Mutating an antibody Fv against a Lachnospiraceae glutaredoxin

The starting design is an antibody Fv that sits across loops and neighbouring helices of a glutaredoxin from Lachnospiraceae, with its heavy chain supplying most of the contact.

Target sequence: MRVTLIGSHLCPDTVAAMNRLLAEGAEIEYKDILSCHRDLREYLNLRDNSPVFDEVRGTDRLGVPCFITEDGTVTLDIADVLGHR

Starting design: VH: QVQLVQSGAEVKKPGASVKVSCKASGYTFLSHFIHWVRQAPGQGLEWMGWIIPAIPYSNFAQIFQGRVTLTRDTSISTAYMDLNRLKSDDTAVYYCARLEIDEEEYHIVGMDVWGAGTTVTVSS VL: DIQMTQSPSSLSASVGDRVTITCQASQDIDKYLNWYQQQPGKAPKLLIYDASTLQTGVPSRFSGSGSGTDFTFTISSLQPEDIGTYYCQQNHDGFTFGGGTKLEIK

Folding the sequences together gives this model.
């Protein structure tokens, strides 16, 4: 399974998500929002425009970790990536 | 005081590997990327890659893919750079550097603290 | 990859002179360009980030300007301790250094 993980190394939930995905054998493309300005801008574009972030926008929360599945589905719930429901 | 202390000079033969260490002190090791930059004699700075100490993840310049491995030991606040299949044109000074960020503004500053460098000489 | 081109590759100037170094990016990098100084035998030192913001403790004779693809670094009045090589570096997409400008004092 391939997944893009967008997060922050300062966020404990991002660290936990990385470890869980690695334990499940996922192939991870990790993008830290503080690695370079392009990665920050890609995250901000998602936060500003994706309905997944509706409850995040206007709050102090960042909405990370954020997951993008191989088919392009954006989710904030790791269970959607792992196929658990 | 923020410091990055690097391991000593190395002399290697072509085909060998080298491991350079970078010990951090004076700040929270897990909070900052560690970058690796090299400089061949008489040449400019060449970015090699970075590692995030808090997350077991690293990224590399394309020309180093498959030859460089970045690791860390968080219990001793130390980052490592391994370069394998050494060639004579890998002769250089290898630097580690801390990436400074503004956590409150989610802003990236630059490489504000550098190690003194580790000279690696590759000769037949 | 974003390429950074510095000009000139070297220059020689007298104490008190105004020194100008330029850096050109192969793509628009907004303001995300840093300047580093490397004195002989030493590690690089960050002087300026975001094209124009001085790092803490850097003397005010150093300045930078520009955005997009064209950037300028200026030393308003050259001092003896300013000898070294100056590098621009973009951090918009990855991290790329310019080729450097070697500054010598006459």

All structures and binding effects described here are computed, not measured. Binder residues carry the prefix H: for the heavy chain or L: for the light chain, while target residues have no prefix. Numbering runs sequentially along each chain and follows no antibody scheme.

In CDR-H2, H:I52, H:I55 and H:Y57 cover a target patch formed by H9, V15, M18 and Y30. In CDR-H1, the backbone of H:S31 hydrogen-bonds to H9, and H:F33 rests between H9 and the loop carrying L34 and S35. CDR-H3 gathers H:I101, H:Y106 and H:I108 around L34. The light chain meets the helix beginning at H37, where L:D30 forms a salt bridge with R41 and L:D93 another with R38.

The first design carries L:F95L, in CDR-L3, which is predicted not to move binding. The phenylalanine only grazes S35, and leucine makes no lasting contact with the target, so there seems to be little to lose. The starting design stays in place.

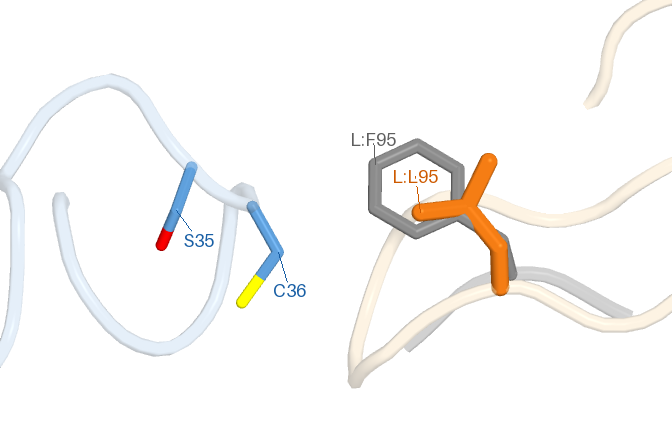
L:F95L beside target S35 and C36, with the old side chain in gray, the new one in orange and target residues in blue. The close-ups each come from a single predicted structure, whose polar contacts are dashed; some don't hold up in repeat predictions, and the text doesn't count them.

The binding prediction for H:Y106F, in CDR-H3, is no change. Tyrosine lies against L34 and L62, while phenylalanine, lacking the hydroxyl, meets L40, L44 and L62. One set of leucine contacts apparently serves as well as the other, and the mutation is not kept.

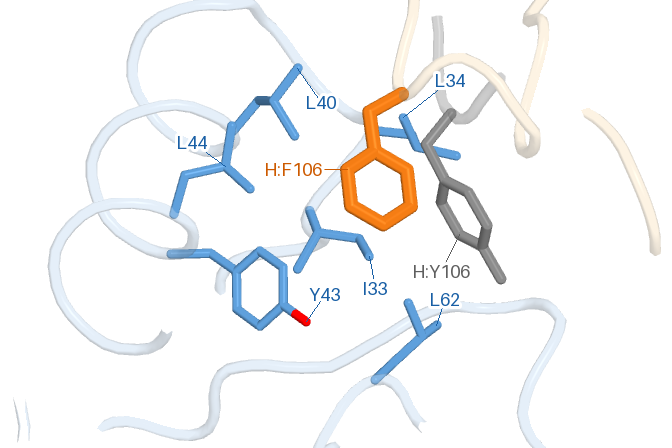
H:Y106F among target residues including L34, L40, L44 and L62.

For H:H107L, the next residue along, the computed verdict is beneficial. Histidine brushes L34 and H37, and leucine brushes only L34, so the contacts do not explain the gain. A nonpolar side chain may simply suit this stretch of CDR-H3. This becomes the best design so far.

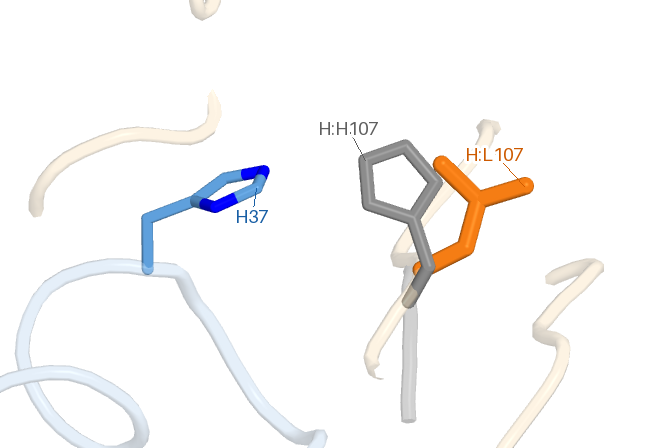
H:H107L near target H37.

With H:P56G, in CDR-H2, the binder is expected to grip the target less well. Proline rests on the helical residue M18, and glycine gives up that contact. Exchanging the most constrained backbone for the most flexible may also loosen the loop that presents H:I55 and H:Y57. The proline stays.

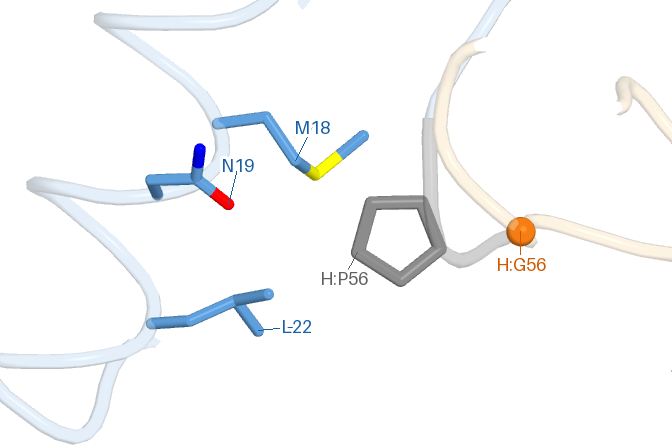
H:P56G with target M18, N19 and L22.

The H:F33P mutation, in CDR-H1, seems to help predicted binding. Phenylalanine contacts H9, D32, L34 and S35, whereas proline reaches only H9 and S35. Elsewhere, H:L99 and H:I108 settle against S35, and the backbone of L:H92 gains a hydrogen bond to R41, while the backbone bonds from L:N91 to H37 and from L:H92 to R38 disappear. Removing the bulky ring plausibly lets CDR-H3 seat better on the target loop. The mutation is carried forward with H:H107L.

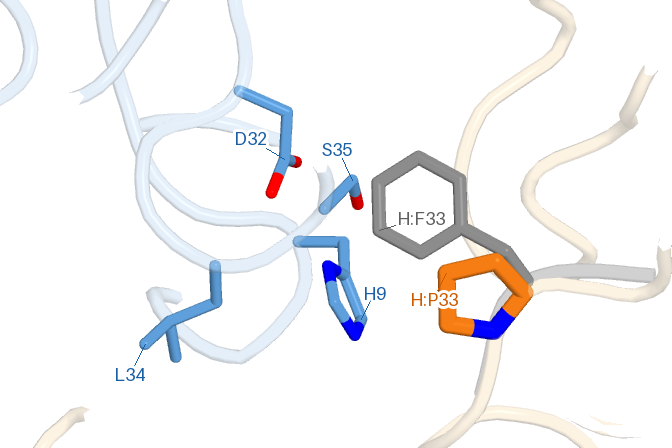
H:F33P with target H9, D32, L34 and S35.

H:A54G, in CDR-H2, is worth a look because it improves modelled binding. Both alanine and glycine merely skim H9 and V15, but their neighbours gain contacts: H:I55 with T14, H:P56 with L22 and H:W50 with C36. In exchange, H:P33 leaves H9 and S35, and H:I52 leaves Y30. Glycine's small size or backbone freedom may let the loop lie closer along the helix. It joins the best design so far.

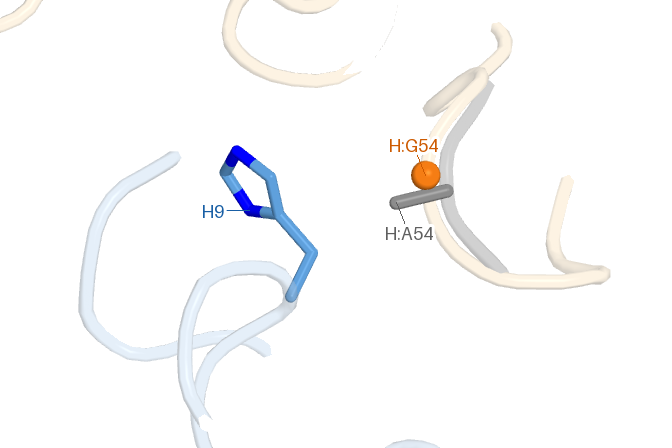
H:A54G beside target H9.

The computed call for H:T28N is no change. Neither threonine nor asparagine holds a contact with the target from this CDR-H1 position, which fits a neutral exchange of small polar residues. Threonine is retained.

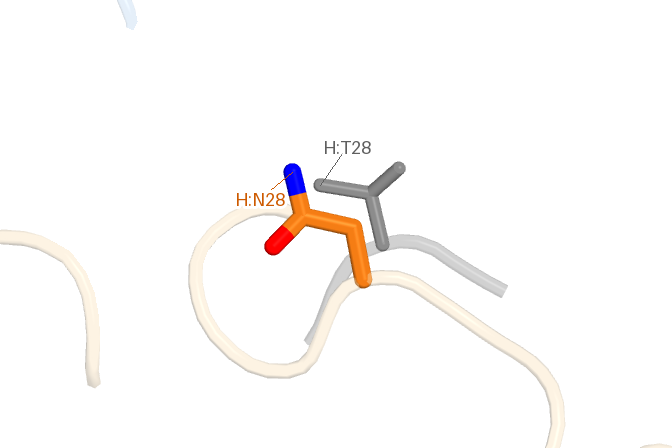
H:T28N, with no target residue close enough to be drawn.

For H:I55S, the predicted verdict is strongly detrimental. From CDR-H2, isoleucine nestles among H9, T14, V15, M18 and Y30, where a loop, a helix and a strand of the target come together. Serine keeps only M18. A short polar side chain probably cannot fill this largely hydrophobic site, and new contacts from H:P33 to S35 and from L:F95 to C36 do not compensate. The mutation is dropped.

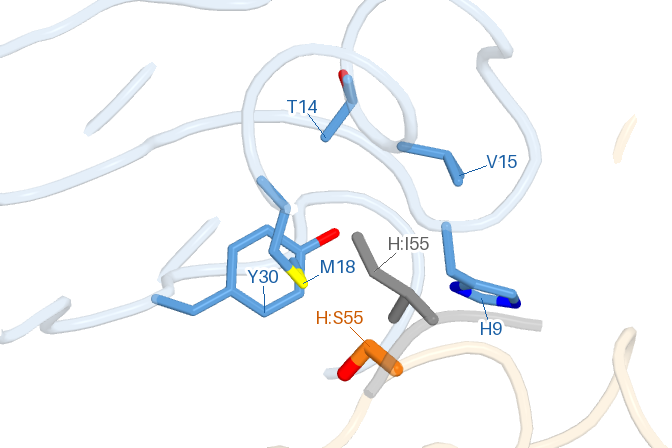
H:I55S among target H9, T14, V15, M18 and Y30.

With H:Y106R, the binder is predicted to grip about as well as the best design so far. Tyrosine leans on L34 and L62, while arginine only just reaches L62. Together with the phenylalanine result, this suggests that the ring's packing contributes little, substantial though it looks. Tyrosine remains.

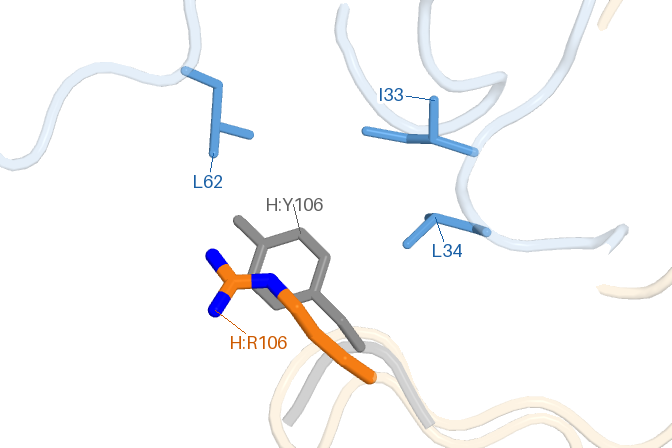
H:Y106R with target I33, L34 and L62.

The H:G54Y mutation appears to hurt computed binding. Tyrosine makes a firmer contact with V15 than glycine does, and H:P33 and L:F95 pick up S35 and C36, respectively. However, H:I55 loses T14, H:P56 loses M18 and H:W50 loses C36. The large ring may gain its own contact by displacing the rest of CDR-H2, an interpretation that also fits glycine's advantage over alanine. Glycine is kept.

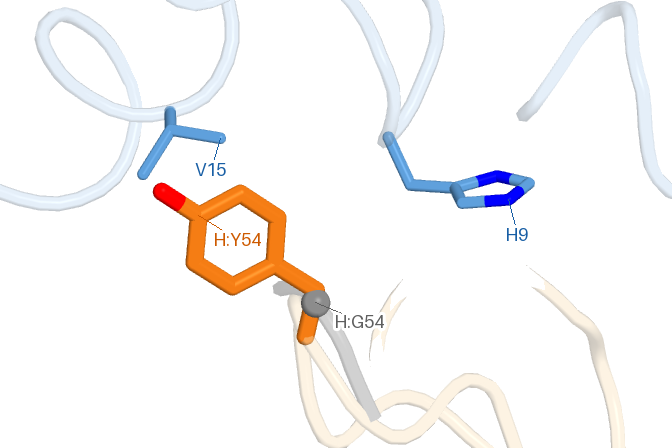
H:G54Y beside target H9 and V15.

L:H92W, in CDR-L3, is worth a look because it leaves predicted binding about where it is. Histidine lies against R41 and hydrogen-bonds to it through both backbone and side chain. Tryptophan spreads over H37, R38 and R41 and bonds to the backbone of R38 instead. The backbone of H:I108 gains a hydrogen bond to H37, and L:D30 recovers its starting salt bridge with R41, while H:W50 loses C36. These exchanges seem to cancel, and histidine stays.

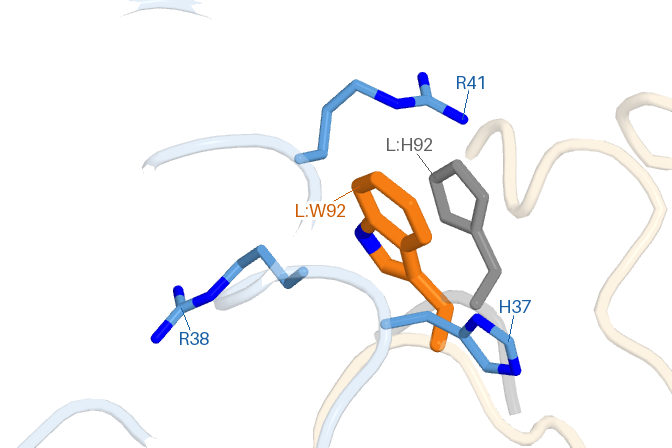
H92W of the light chain (L:H92W) with target H37, R38 and R41.

The modelled binding call for L:N91Q, next door in CDR-L3, is no change. Asparagine sits against H37, which the longer glutamine touches only lightly. Meanwhile H:Y106 gains I33 and H:I101 loses L34. The rearrangement brings no evident advantage and is not carried forward.

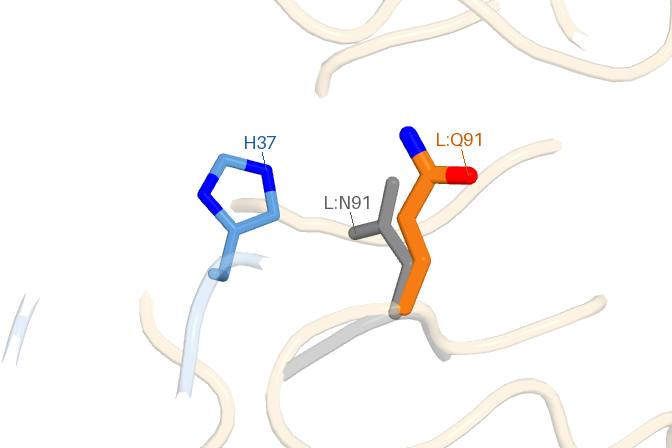
L:N91Q beside target H37.

For L:N91D, the computed verdict is inconsequential. Aspartate has nearly the shape of asparagine and preserves the contact with H37. The added negative charge forms no salt bridge, although this target helix carries arginines. Asparagine remains.

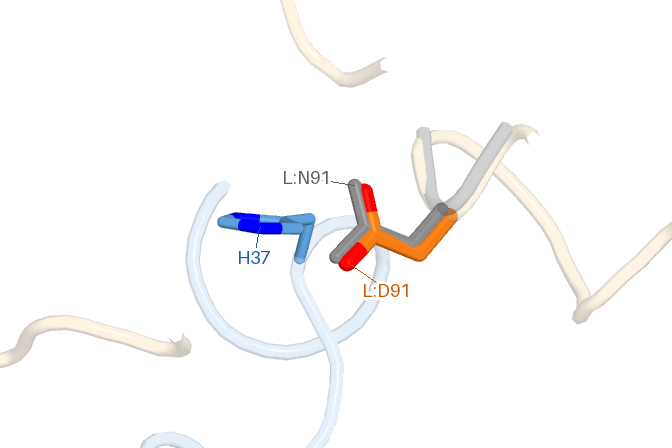
L:N91D beside target H37.

With H:W50S, the expected grip on the target is about the same. Tryptophan, at the start of CDR-H2, covers S35 and C36, and serine reaches neither. H:P33 returns to H9 and S35 and L:N91 hydrogen-bonds to H37, while H:Y106 loses L34 and H:I108 loses S35. The new contacts may offset the missing ring. The design is set aside.

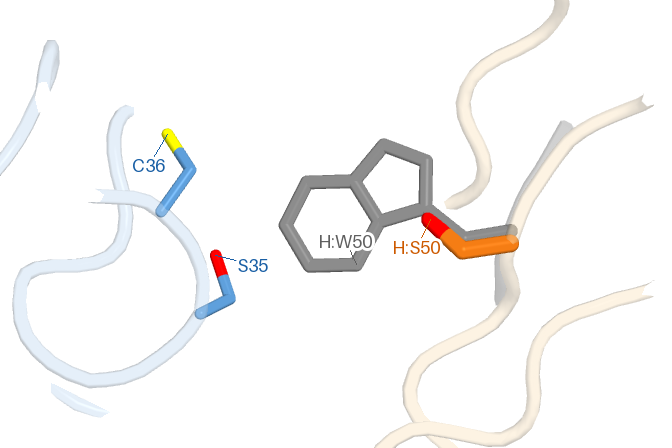
H:W50S with target S35 and C36.

The H:E100G mutation seems to do nothing to predicted binding. Neither residue at this CDR-H3 position stays in touch with the target, and the loop apparently tolerates both the lost charge and the added flexibility. Glutamate is retained.

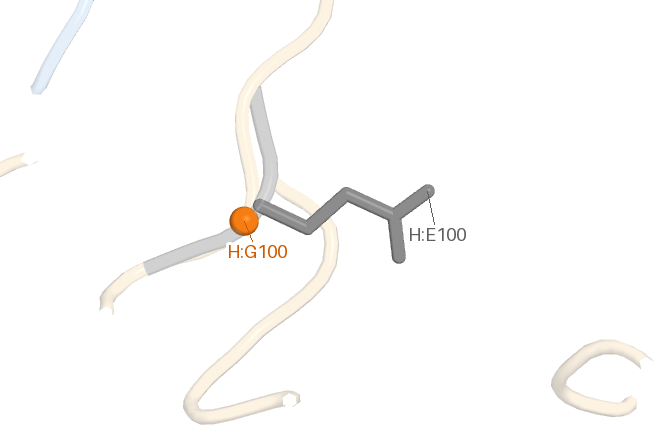
H:E100G, with no target residue near enough to be shown.

The best design overall combines H:H107L, H:F33P and H:A54G with an unchanged light chain. It is predicted to bind far better than the starting design, and its interface is modelled with confidence.

Final design: VH: QVQLVQSGAEVKKPGASVKVSCKASGYTFLSHPIHWVRQAPGQGLEWMGWIIPGIPYSNFAQIFQGRVTLTRDTSISTAYMDLNRLKSDDTAVYYCARLEIDEEEYLIVGMDVWGAGTTVTVSS VL: DIQMTQSPSSLSASVGDRVTITCQASQDIDKYLNWYQQQPGKAPKLLIYDASTLQTGVPSRFSGSGSGTDFTFTISSLQPEDIGTYYCQQNHDGFTFGGGTKLEIK

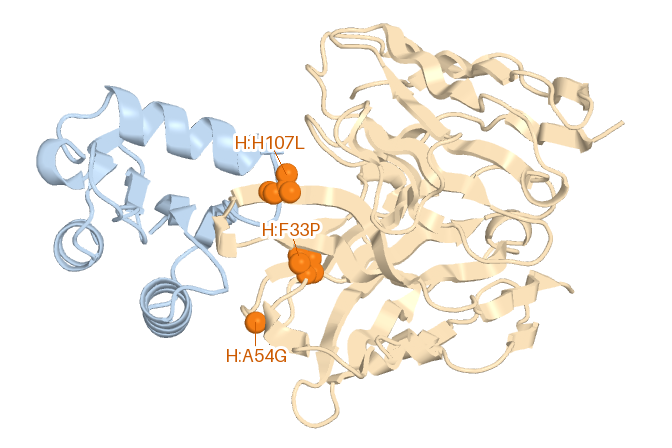
The whole final complex, with the target in pale blue, the binder in pale orange and the side chains that differ from the start as orange spheres.

Against this target, the predictions favor above all a close-fitting CDR-H2. They call for a hydrophobic side chain like H:I55 among H9, T14, V15, M18 and Y30, flanked by a small, flexible H:G54 and a rigid H:P56 against M18 and L22. They also prefer proline to phenylalanine at H:33 and leucine to histidine at H:107, although neither preference comes with more direct contact.

The favored design also places the aliphatic H:L99, H:I101 and H:I108 along the stretch from L34 to H37, and meets the target's arginines with polar partners, L:D93 for R38 and L:H92 for R41. Of these, only L:H92 is tested by mutation, and it accepts tryptophan. The replacements tried at H:28, H:50, H:100, H:106, L:91 and L:95 likewise make little predicted difference. What the predictions advise against lies in CDR-H2: a small polar residue at H:55, glycine at H:56 and a bulky ring at H:54.